Shaping a minibinder against an OmpR family regulator

The starting design is a 66-residue helical minibinder that rests against one helix and a nearby loop of its target, a DNA-binding response regulator of the OmpR family. Every structure and binding verdict here comes from computation, not experiment.

Target sequence: MPYTILVADDEPAIRTMLEVILSADGHEIVAVPDGKAALDYLRDHTPDVMLLDIKMPHMDGFEICSRVKRVKRLRDTPVLLLTGFDDDQTRDHAKLVGADDIVYKPLSGKNLRGRVNQLVAARRP

Starting design: SLQEAIDHMRKLFKRIGFKDASDEPIEYFLNKLVKSENLSEWLLKRFKGEEGETVIRIKETVKAHQ

Folding the sequences together gives this model.
């Protein structure tokens, strides 16, 4: 059973690698370059998991997560935030906006696949 | 050789934010890289000097192996 994963990251090389790594488990990847494109997709679709880079132009991953968690249709979709900064302020902010997990760059592909699969399994009835 | 291109790209990916990338995803990325001006331009903006020359060599090596 394929799951749909929304991936938002403004760096094309990272976005391509996330798509390759996560597709290895048979998931369908919707990869978008920024927060606006992510919100446009979410108006009409409910993915099974969201991977959101925190640092993106115009609208960061915290803001997107906050909005998602306020919408009844989307609030049960797990949100994993990606960041290059491992500090208490970033961790506290992720908790405040309701993120389900946070992963720090540099990313391990094996670890990321495992975390995504655990989030999907825990949230699906 | 193709393996040398993969090894060099893995090192560059560590600086972008991927560690422990295996050969298969990197090889898939390299095949996309030679076909995409967007990826090529992004890498050359991100990596300057010696690393930029490494990107150019990687592309040439992958094209030669098709």
């Amino acid at each position: 059973m394929p799951y749909t994963i929304l991936v938002a990251d403004d760096e094309p090389a990272i976005r391509t690698m996330l798509e390759v790594i996560l597709s290895a488990d048979g998931h369908e990847i919707v990869a978008v370059p920024d927060g606006k494109a992510a919100l446009d997709y979410l108006r009409d679709h409910t993915p099974d998991v969201m991977l959101l880079d925190i640092k993106m132009p115009h609208m960061d991953g915290f803001e997107i997560c906050s909005r998602v968690k306020r919408v009844k249709r989307l609030r049960d979709t797990p949100v994993l935030l990606l960041t290059g900064f491992d500090d208490d302020q970033t961790r506290d902010h992720a908790k405040l906006v309701g993120a389900d997990d946070i992963v720090y760059k540099p990313l391990s592909g094996k670890n990321l696949r495992g975390r995504v699969n655990q989030l999907v399994a825990a949230r699906r009835p | 050789s193709l393996q040398e291109a993969i090894d060099h790209m893995r090192k560059l990916f560590k600086r972008i934010g991927f560690k422990d990338a295996s050969d298969e995803p990197i090889e898939y990325f390299l095949n996309k890289l030679v076909k995409s001006e967007n990826l090529s331009e992004w890498l050359l903006k991100r990596f300057k000097g010696e690393e930029g020359e490494t990107v150019i060599r990687i592309k040439e090596t992958v094209k030669a192996h098709q």

Binder Phe13, Ile16, Pro25, Tyr28, Phe29 and Lys32 line the largely nonpolar target helix that runs from Pro12 through Ile21, while binder Leu39 and Trp42 cover its near end. In the binder's first loop, Gly17 and Lys19 form backbone hydrogen bonds with target Leu107, and Phe18 lies between that leucine and the target helix. Each step edits the current lead, the best design so far, beginning with this one.

1. Problem: Binder Phe18 touches target Ile14, Met17, Leu18, Ile21 and Leu107, while binder Asp20 only grazes target Ser108. What follows from Phe18→Tyr with Asp20→Glu? Solution: The variant is a poorer predicted binder, and neither edit is kept. It has no reliably modelled position on the target, so there are no new contacts to read, and this step alone cannot divide the blame.

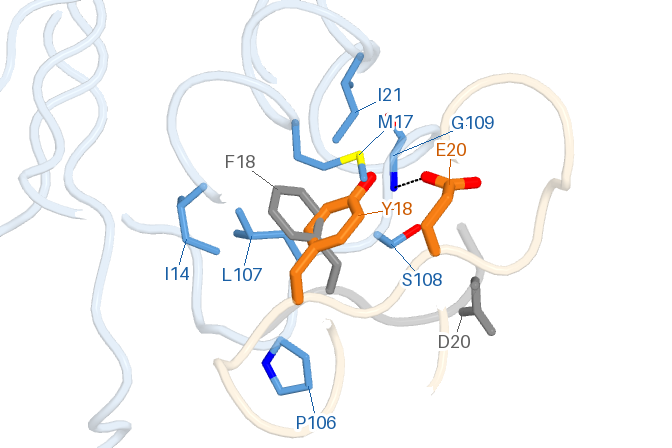
Phe18→Tyr and Asp20→Glu, with old side chains in gray, new ones in orange, and target residues including Ile14, Met17, Leu107 and Ser108 in blue. Dashes in these pictures mark polar contacts in a single prediction; the discussion ignores those that don't recur across predictions.

2. Problem: What happens with Phe18→Tyr alone, in the same cluster around target Met17 and Leu107? Solution: This too is a poorer predicted binder, so Phe18 stays. Its placement is again uncertain. Tyrosine adds only a hydroxyl, which suggests that this greasy site has no room or no hydrogen-bond partner for one.

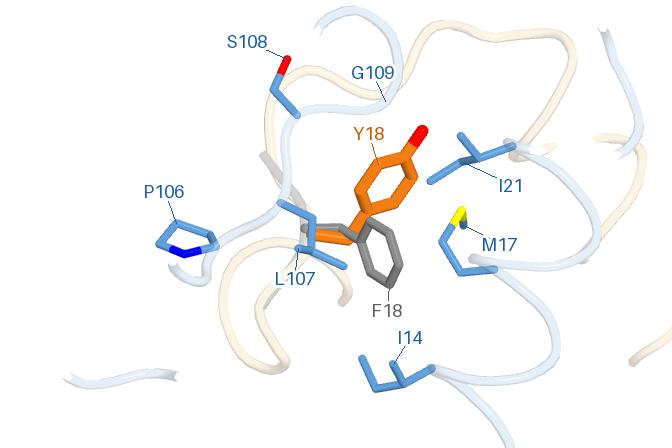
Phe18→Tyr among target Ile14, Met17, Ile21 and Leu107.

3. Problem: Binder Lys19 leans on target Pro106 and pairs its backbone with target Leu107. How does Lys19→Phe fare? Solution: It gives a poorer predicted binder and is dropped. No dependable bound arrangement emerges. Phenylalanine could in principle make the same backbone bond, so the trouble may be a bulky ring where a flexible, charged chain suits the loop.

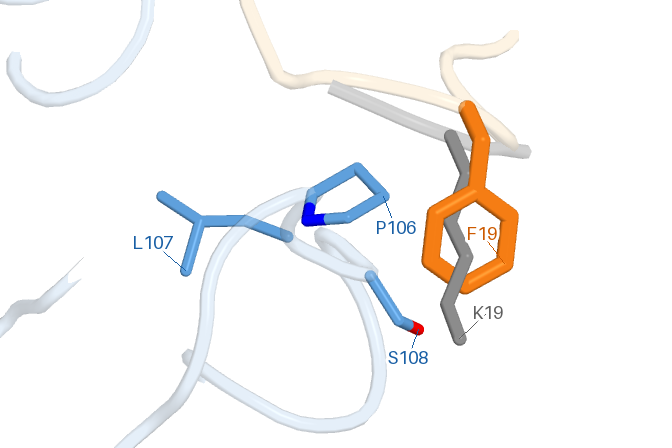
Lys19→Phe beside target Pro106, Leu107 and Ser108.

4. Problem: Binder Phe29, in the second helix, lies against target Ala13 and Thr16. What does Phe29→Leu do? Solution: The result is a poorer predicted binder, and the starting design remains the current lead. The complex is too uncertain to inspect. Leucine is still hydrophobic, so the ring's size or flat shape probably matters.

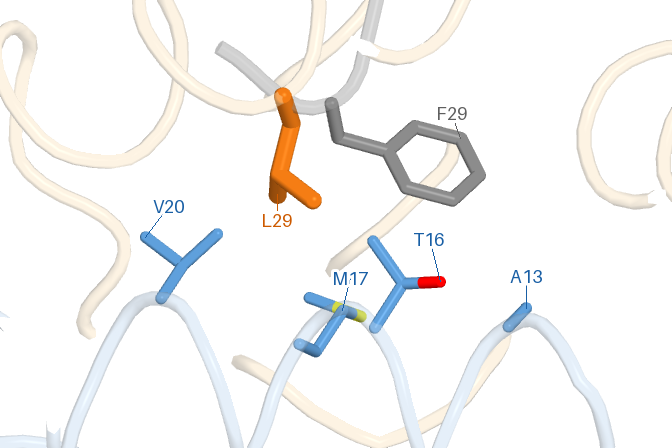
Phe29→Leu facing target Ala13, Thr16, Met17 and Val20.

5. Problem: Binder Pro25, earlier in that helix, touches target Met17. What comes of Pro25→Asp? Solution: This is a better predicted binder and becomes the current lead. Asp25 rests against target Val20 and forms a salt bridge with target Arg113. The charge pair may help, but so may removing proline, which constrains the backbone and lacks an amide hydrogen.

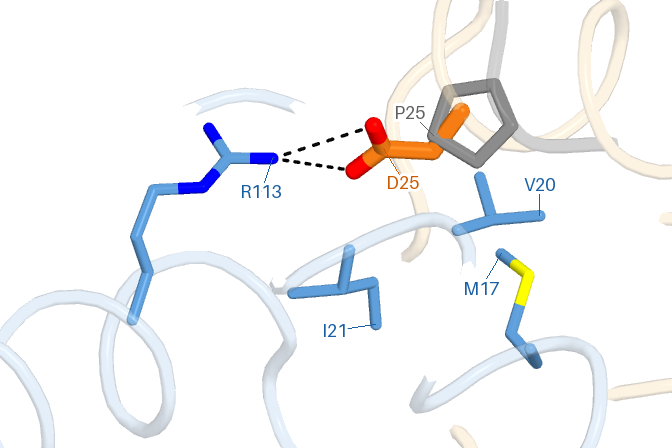
Pro25→Asp with target Met17, Val20, Ile21 and Arg113.

6. Problem: Binder Tyr28 sits on target Val20, while Asn38, in the binder's third helix, has no lasting target contact. How do Tyr28→Ile and Asn38→Glu fare together? Solution: They make a better predicted binder, and both are carried forward. Ile28 still meets target Val20, Glu38 has no steady partner in this model, and binder Asp25 now also reaches target Ile21. A compact aliphatic group may suit the valine, or the added negative charge may help; neither edit can take the credit alone.

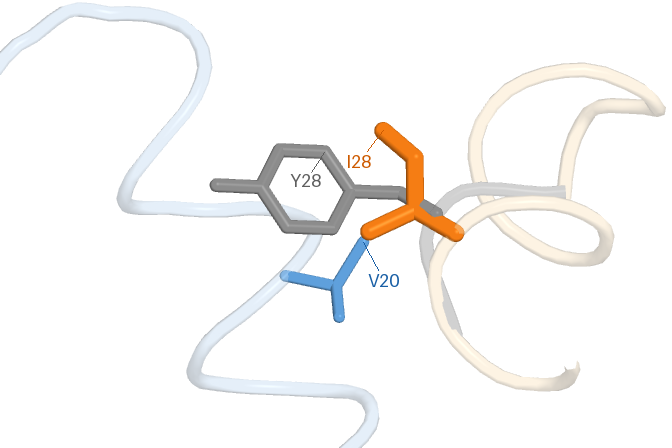
Tyr28→Ile next to target Val20.

7. Problem: Binder Asp25 touches target Val20 and Ile21, and binder Trp42 covers target Glu11, Pro12 and Ala13. What is the effect of Asp25→Met with Trp42→Phe? Solution: The pair yields a poorer predicted binder and is set aside. Both new side chains keep the same neighbours, so the contacts do not explain the loss. A smaller ring at 42 or a less polar residue at 25 could be responsible.

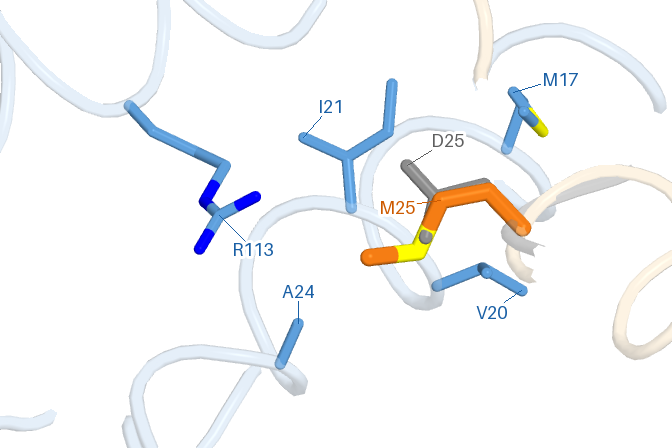
Asp25→Met near target Val20, Ile21, Ala24 and Arg113.

8. Problem: In the current lead, binder Phe29 spans target Ala13, Thr16 and Met17. Where does Phe29→Asn leave the design? Solution: It becomes a far poorer predicted binder, so Phe29 is retained. The variant finds no convincing seat on the target. A short, polar amide probably cannot cover this patch and is costly to bury.

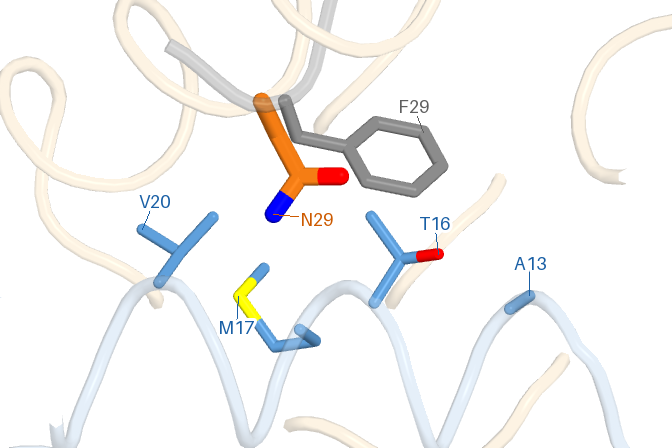
Phe29→Asn opposite target Ala13, Thr16, Met17 and Val20.

9. Problem: Binder Phe13, in the first helix, contacts target Ala13 and Met17. What does Phe13→Leu bring? Solution: A better predicted binder results, and it takes over as the current lead. Leu13 touches only target Met17, while binder Ile16 picks up target Ala13 and binder Asp25 lets go of target Ile21. The smaller side chain may allow the first helix to settle more comfortably against the target.

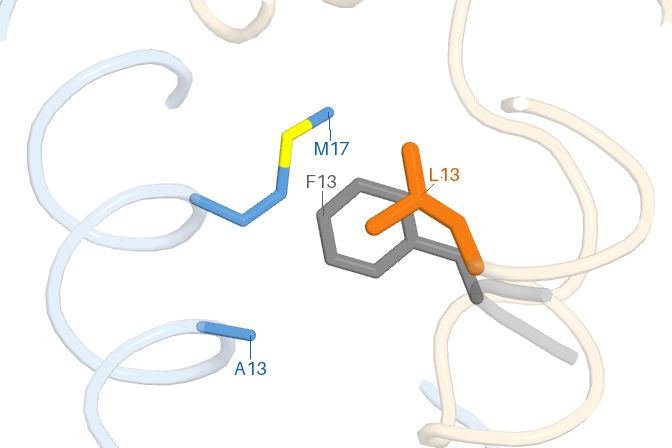
Phe13→Leu alongside target Ala13 and Met17.

10. Problem: With Leu13 in place, binder Phe29 still covers target Ala13, Thr16 and Met17. How does Phe29→Val turn out? Solution: The variant is a far poorer predicted binder and is discarded. Val29 meets target Met17 and Val20 but misses Ala13 and Thr16. Binder Ile16 also loses target Ile14, and binder Leu39 loses target Pro12, suggesting that a short, branched residue here unsettles the helices on either side.

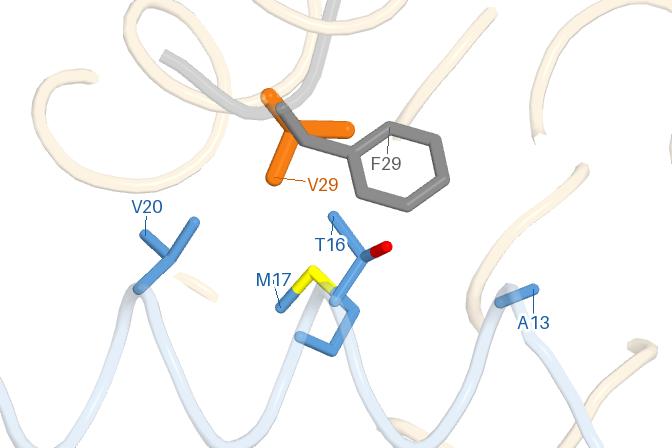
Phe29→Val with target Ala13, Thr16, Met17 and Val20.

11. Problem: Binder Asp25 now touches just target Val20. What changes with Asp25→Thr? Solution: This is a comparable predicted binder, and the current lead keeps Asp25. Thr25 contacts target Met17 and Val20. Since a neutral residue serves about as well, the gain in step 5 may owe more to exchanging proline for a small polar residue than to the salt bridge.

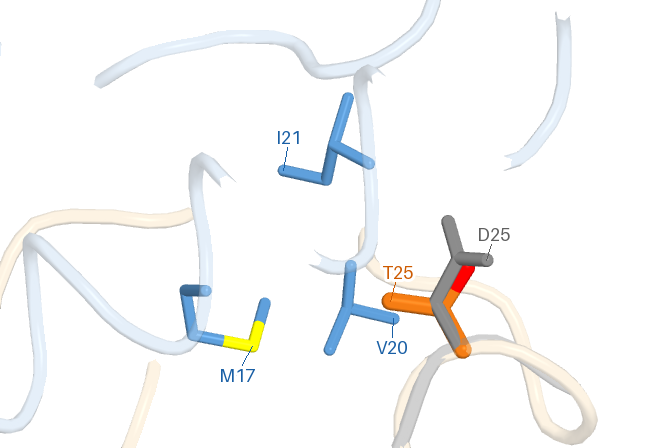
Asp25→Thr beside target Met17, Val20 and Ile21.

12. Problem: Binder Lys19 now lies along target Pro106, Leu107 and Ser108, while His65, in the binder's fourth helix, has no steady target contact. What do Lys19→Glu and His65→Leu do together? Solution: They produce a poorer predicted binder, and both are dropped. Glu19 keeps the backbone bond to target Leu107 but otherwise touches only Pro106, and Leu65 gains no partner. The shorter, oppositely charged side chain at 19 is the likelier cause, although it is not tested alone.

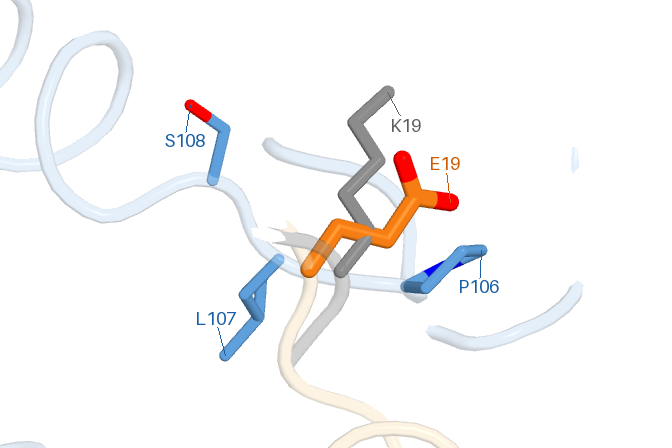
Lys19→Glu by target Pro106, Leu107 and Ser108.

13. Problem: Binder Ile28 rests on target Val20. What is the outcome of Ile28→Lys? Solution: Predicted binding is about the same, and Ile28 stays. Lys28 also touches target Val20, probably through the hydrocarbon part of its side chain, which would leave the charged tip free to face water.

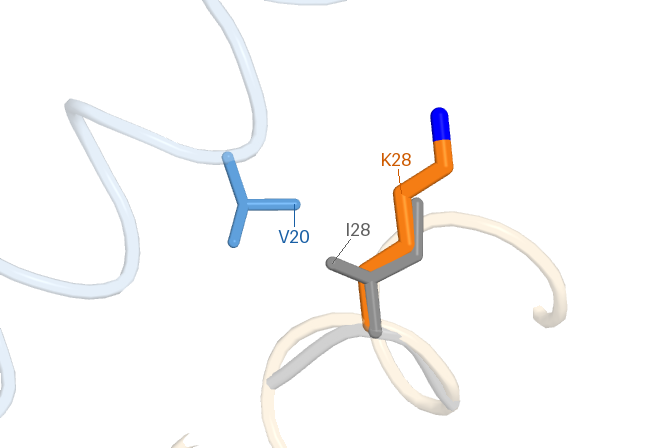
Ile28→Lys against target Val20.

14. Problem: Binder Leu39 contacts target Pro12, Ala13 and Thr16. How does the design respond to Leu39→Ser? Solution: It is a similar predicted binder, so the current lead is unchanged. Ser39 still touches target Pro12 and Ala13, and it hydrogen bonds to Thr16 and the Pro12 backbone. Binder Trp42 gains target Ile14 and binder Leu43 gains target Ala13, while binder Ile16 loses both. These gains and losses appear to cancel.

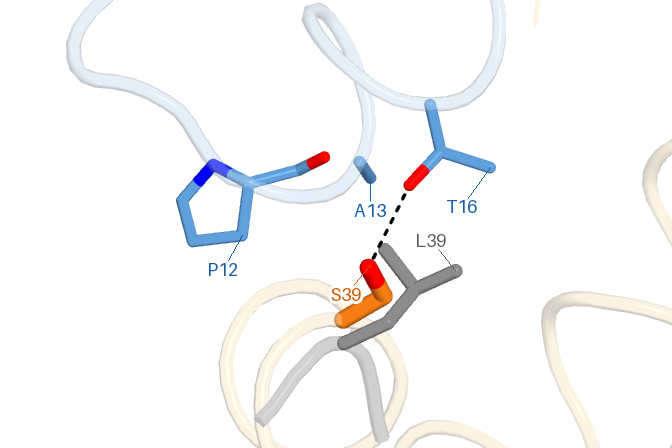
Leu39→Ser near target Pro12, Ala13 and Thr16.

15. Problem: Binder Asp25 meets target Val20, and binder Phe29 meets target Ala13, Thr16 and Met17. What follows from Asp25→Met with Phe29→Met? Solution: This combination is a far poorer predicted binder and is not kept. Met29 retains the ring's partners and Met25 adds target Ala24, but binder Asp20 loses its packing against target Ser108 and its hydrogen bond to target Gly109. Losing the ring would fit the earlier results at 29, yet Met25 also appears in the poorer variant of step 7, so either edit may contribute.

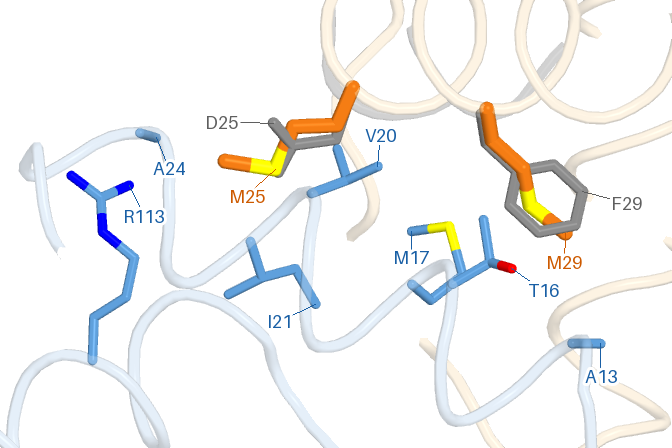
Phe29→Met and Asp25→Met with target Ala13, Thr16, Met17, Val20 and Ala24.

16. Problem: What happens when Phe29→Trp enlarges the ring lying over target Ala13, Thr16 and Met17? Solution: The design is a poorer predicted binder, and Phe29 remains. Trp29 keeps those partners, adds target Val20 and hydrogen bonds to the backbone of target Ala13, while binder Ala21 reaches target Met17. The added contacts do not account for the decline; perhaps the larger ring fits only with some strain.

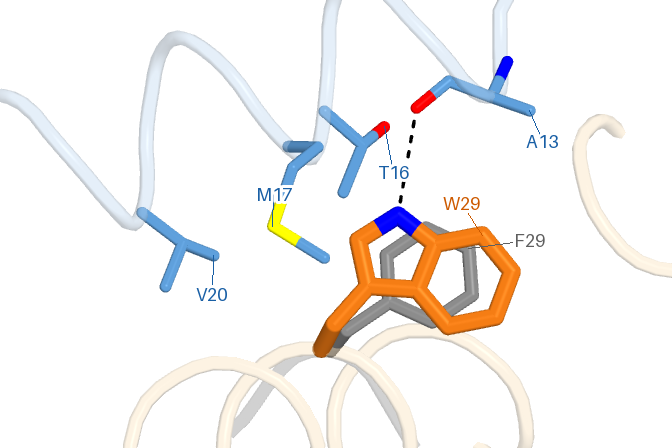
Phe29→Trp over target Ala13, Thr16, Met17 and Val20.

17. Problem: In the current lead, binder Asp20 hydrogen bonds to target Ser108 and the backbone of target Gly109. Binder Glu38 by now touches target Pro12 and forms a salt bridge with target Arg15. What do Asp20→Leu and Glu38→Lys do? Solution: They give a far poorer predicted binder, and neither is carried forward. Leu20 touches target Ser108 without the hydrogen bonds, and Lys38 has no lasting contact, possibly because target Arg15 repels it. Both losses are plausible causes, and their shares cannot be separated.

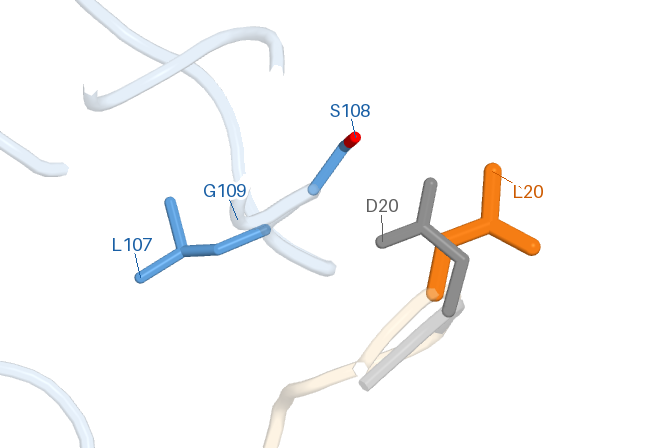
Asp20→Leu beside target Leu107, Ser108 and Gly109.

The best design overall is the one from step 9, which carries Phe13→Leu, Pro25→Asp, Tyr28→Ile and Asn38→Glu. It is a far better predicted binder than the start, and its interface is modelled with confidence.

Final design: SLQEAIDHMRKLLKRIGFKDASDEDIEIFLNKLVKSEELSEWLLKRFKGEEGETVIRIKETVKAHQ

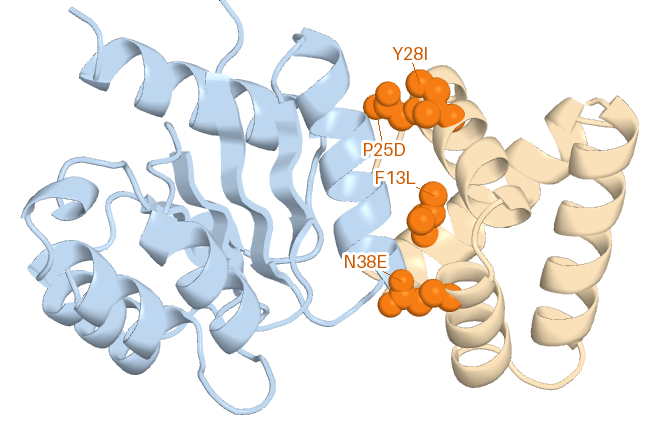
The whole final complex, with the target in pale blue, the binder in pale orange and the side chains that differ from the start as orange spheres.

Against this target, the predictions favor a binder built around two phenylalanines. Binder Phe18 fills the nonpolar site formed by target Ile14, Met17, Leu18, Ile21 and Leu107, where even tyrosine is disfavored. Binder Phe29 covers target Ala13, Thr16 and Met17, and every variant that replaces it, whether with something smaller, more polar or larger, fares worse.

Around that core, the favored binder loop pairs the backbones of Gly17 and Lys19 with target Leu107 and offers Asp20 to target Ser108 and Gly109. At the other end, binder Glu38 faces target Arg15 and binder Trp42 covers target Glu11 through Ala13. Lysine is preferred at 19, and Asp20, Glu38 and Trp42 look worth keeping, though the evidence for those three comes only from paired edits.

Elsewhere on the binder, the predictions favor leucine over phenylalanine at 13 and a small polar residue at 25, where proline is best avoided and methionine is suspect. There is more freedom at 28, which accepts isoleucine or lysine, and at 39, which accepts leucine or serine.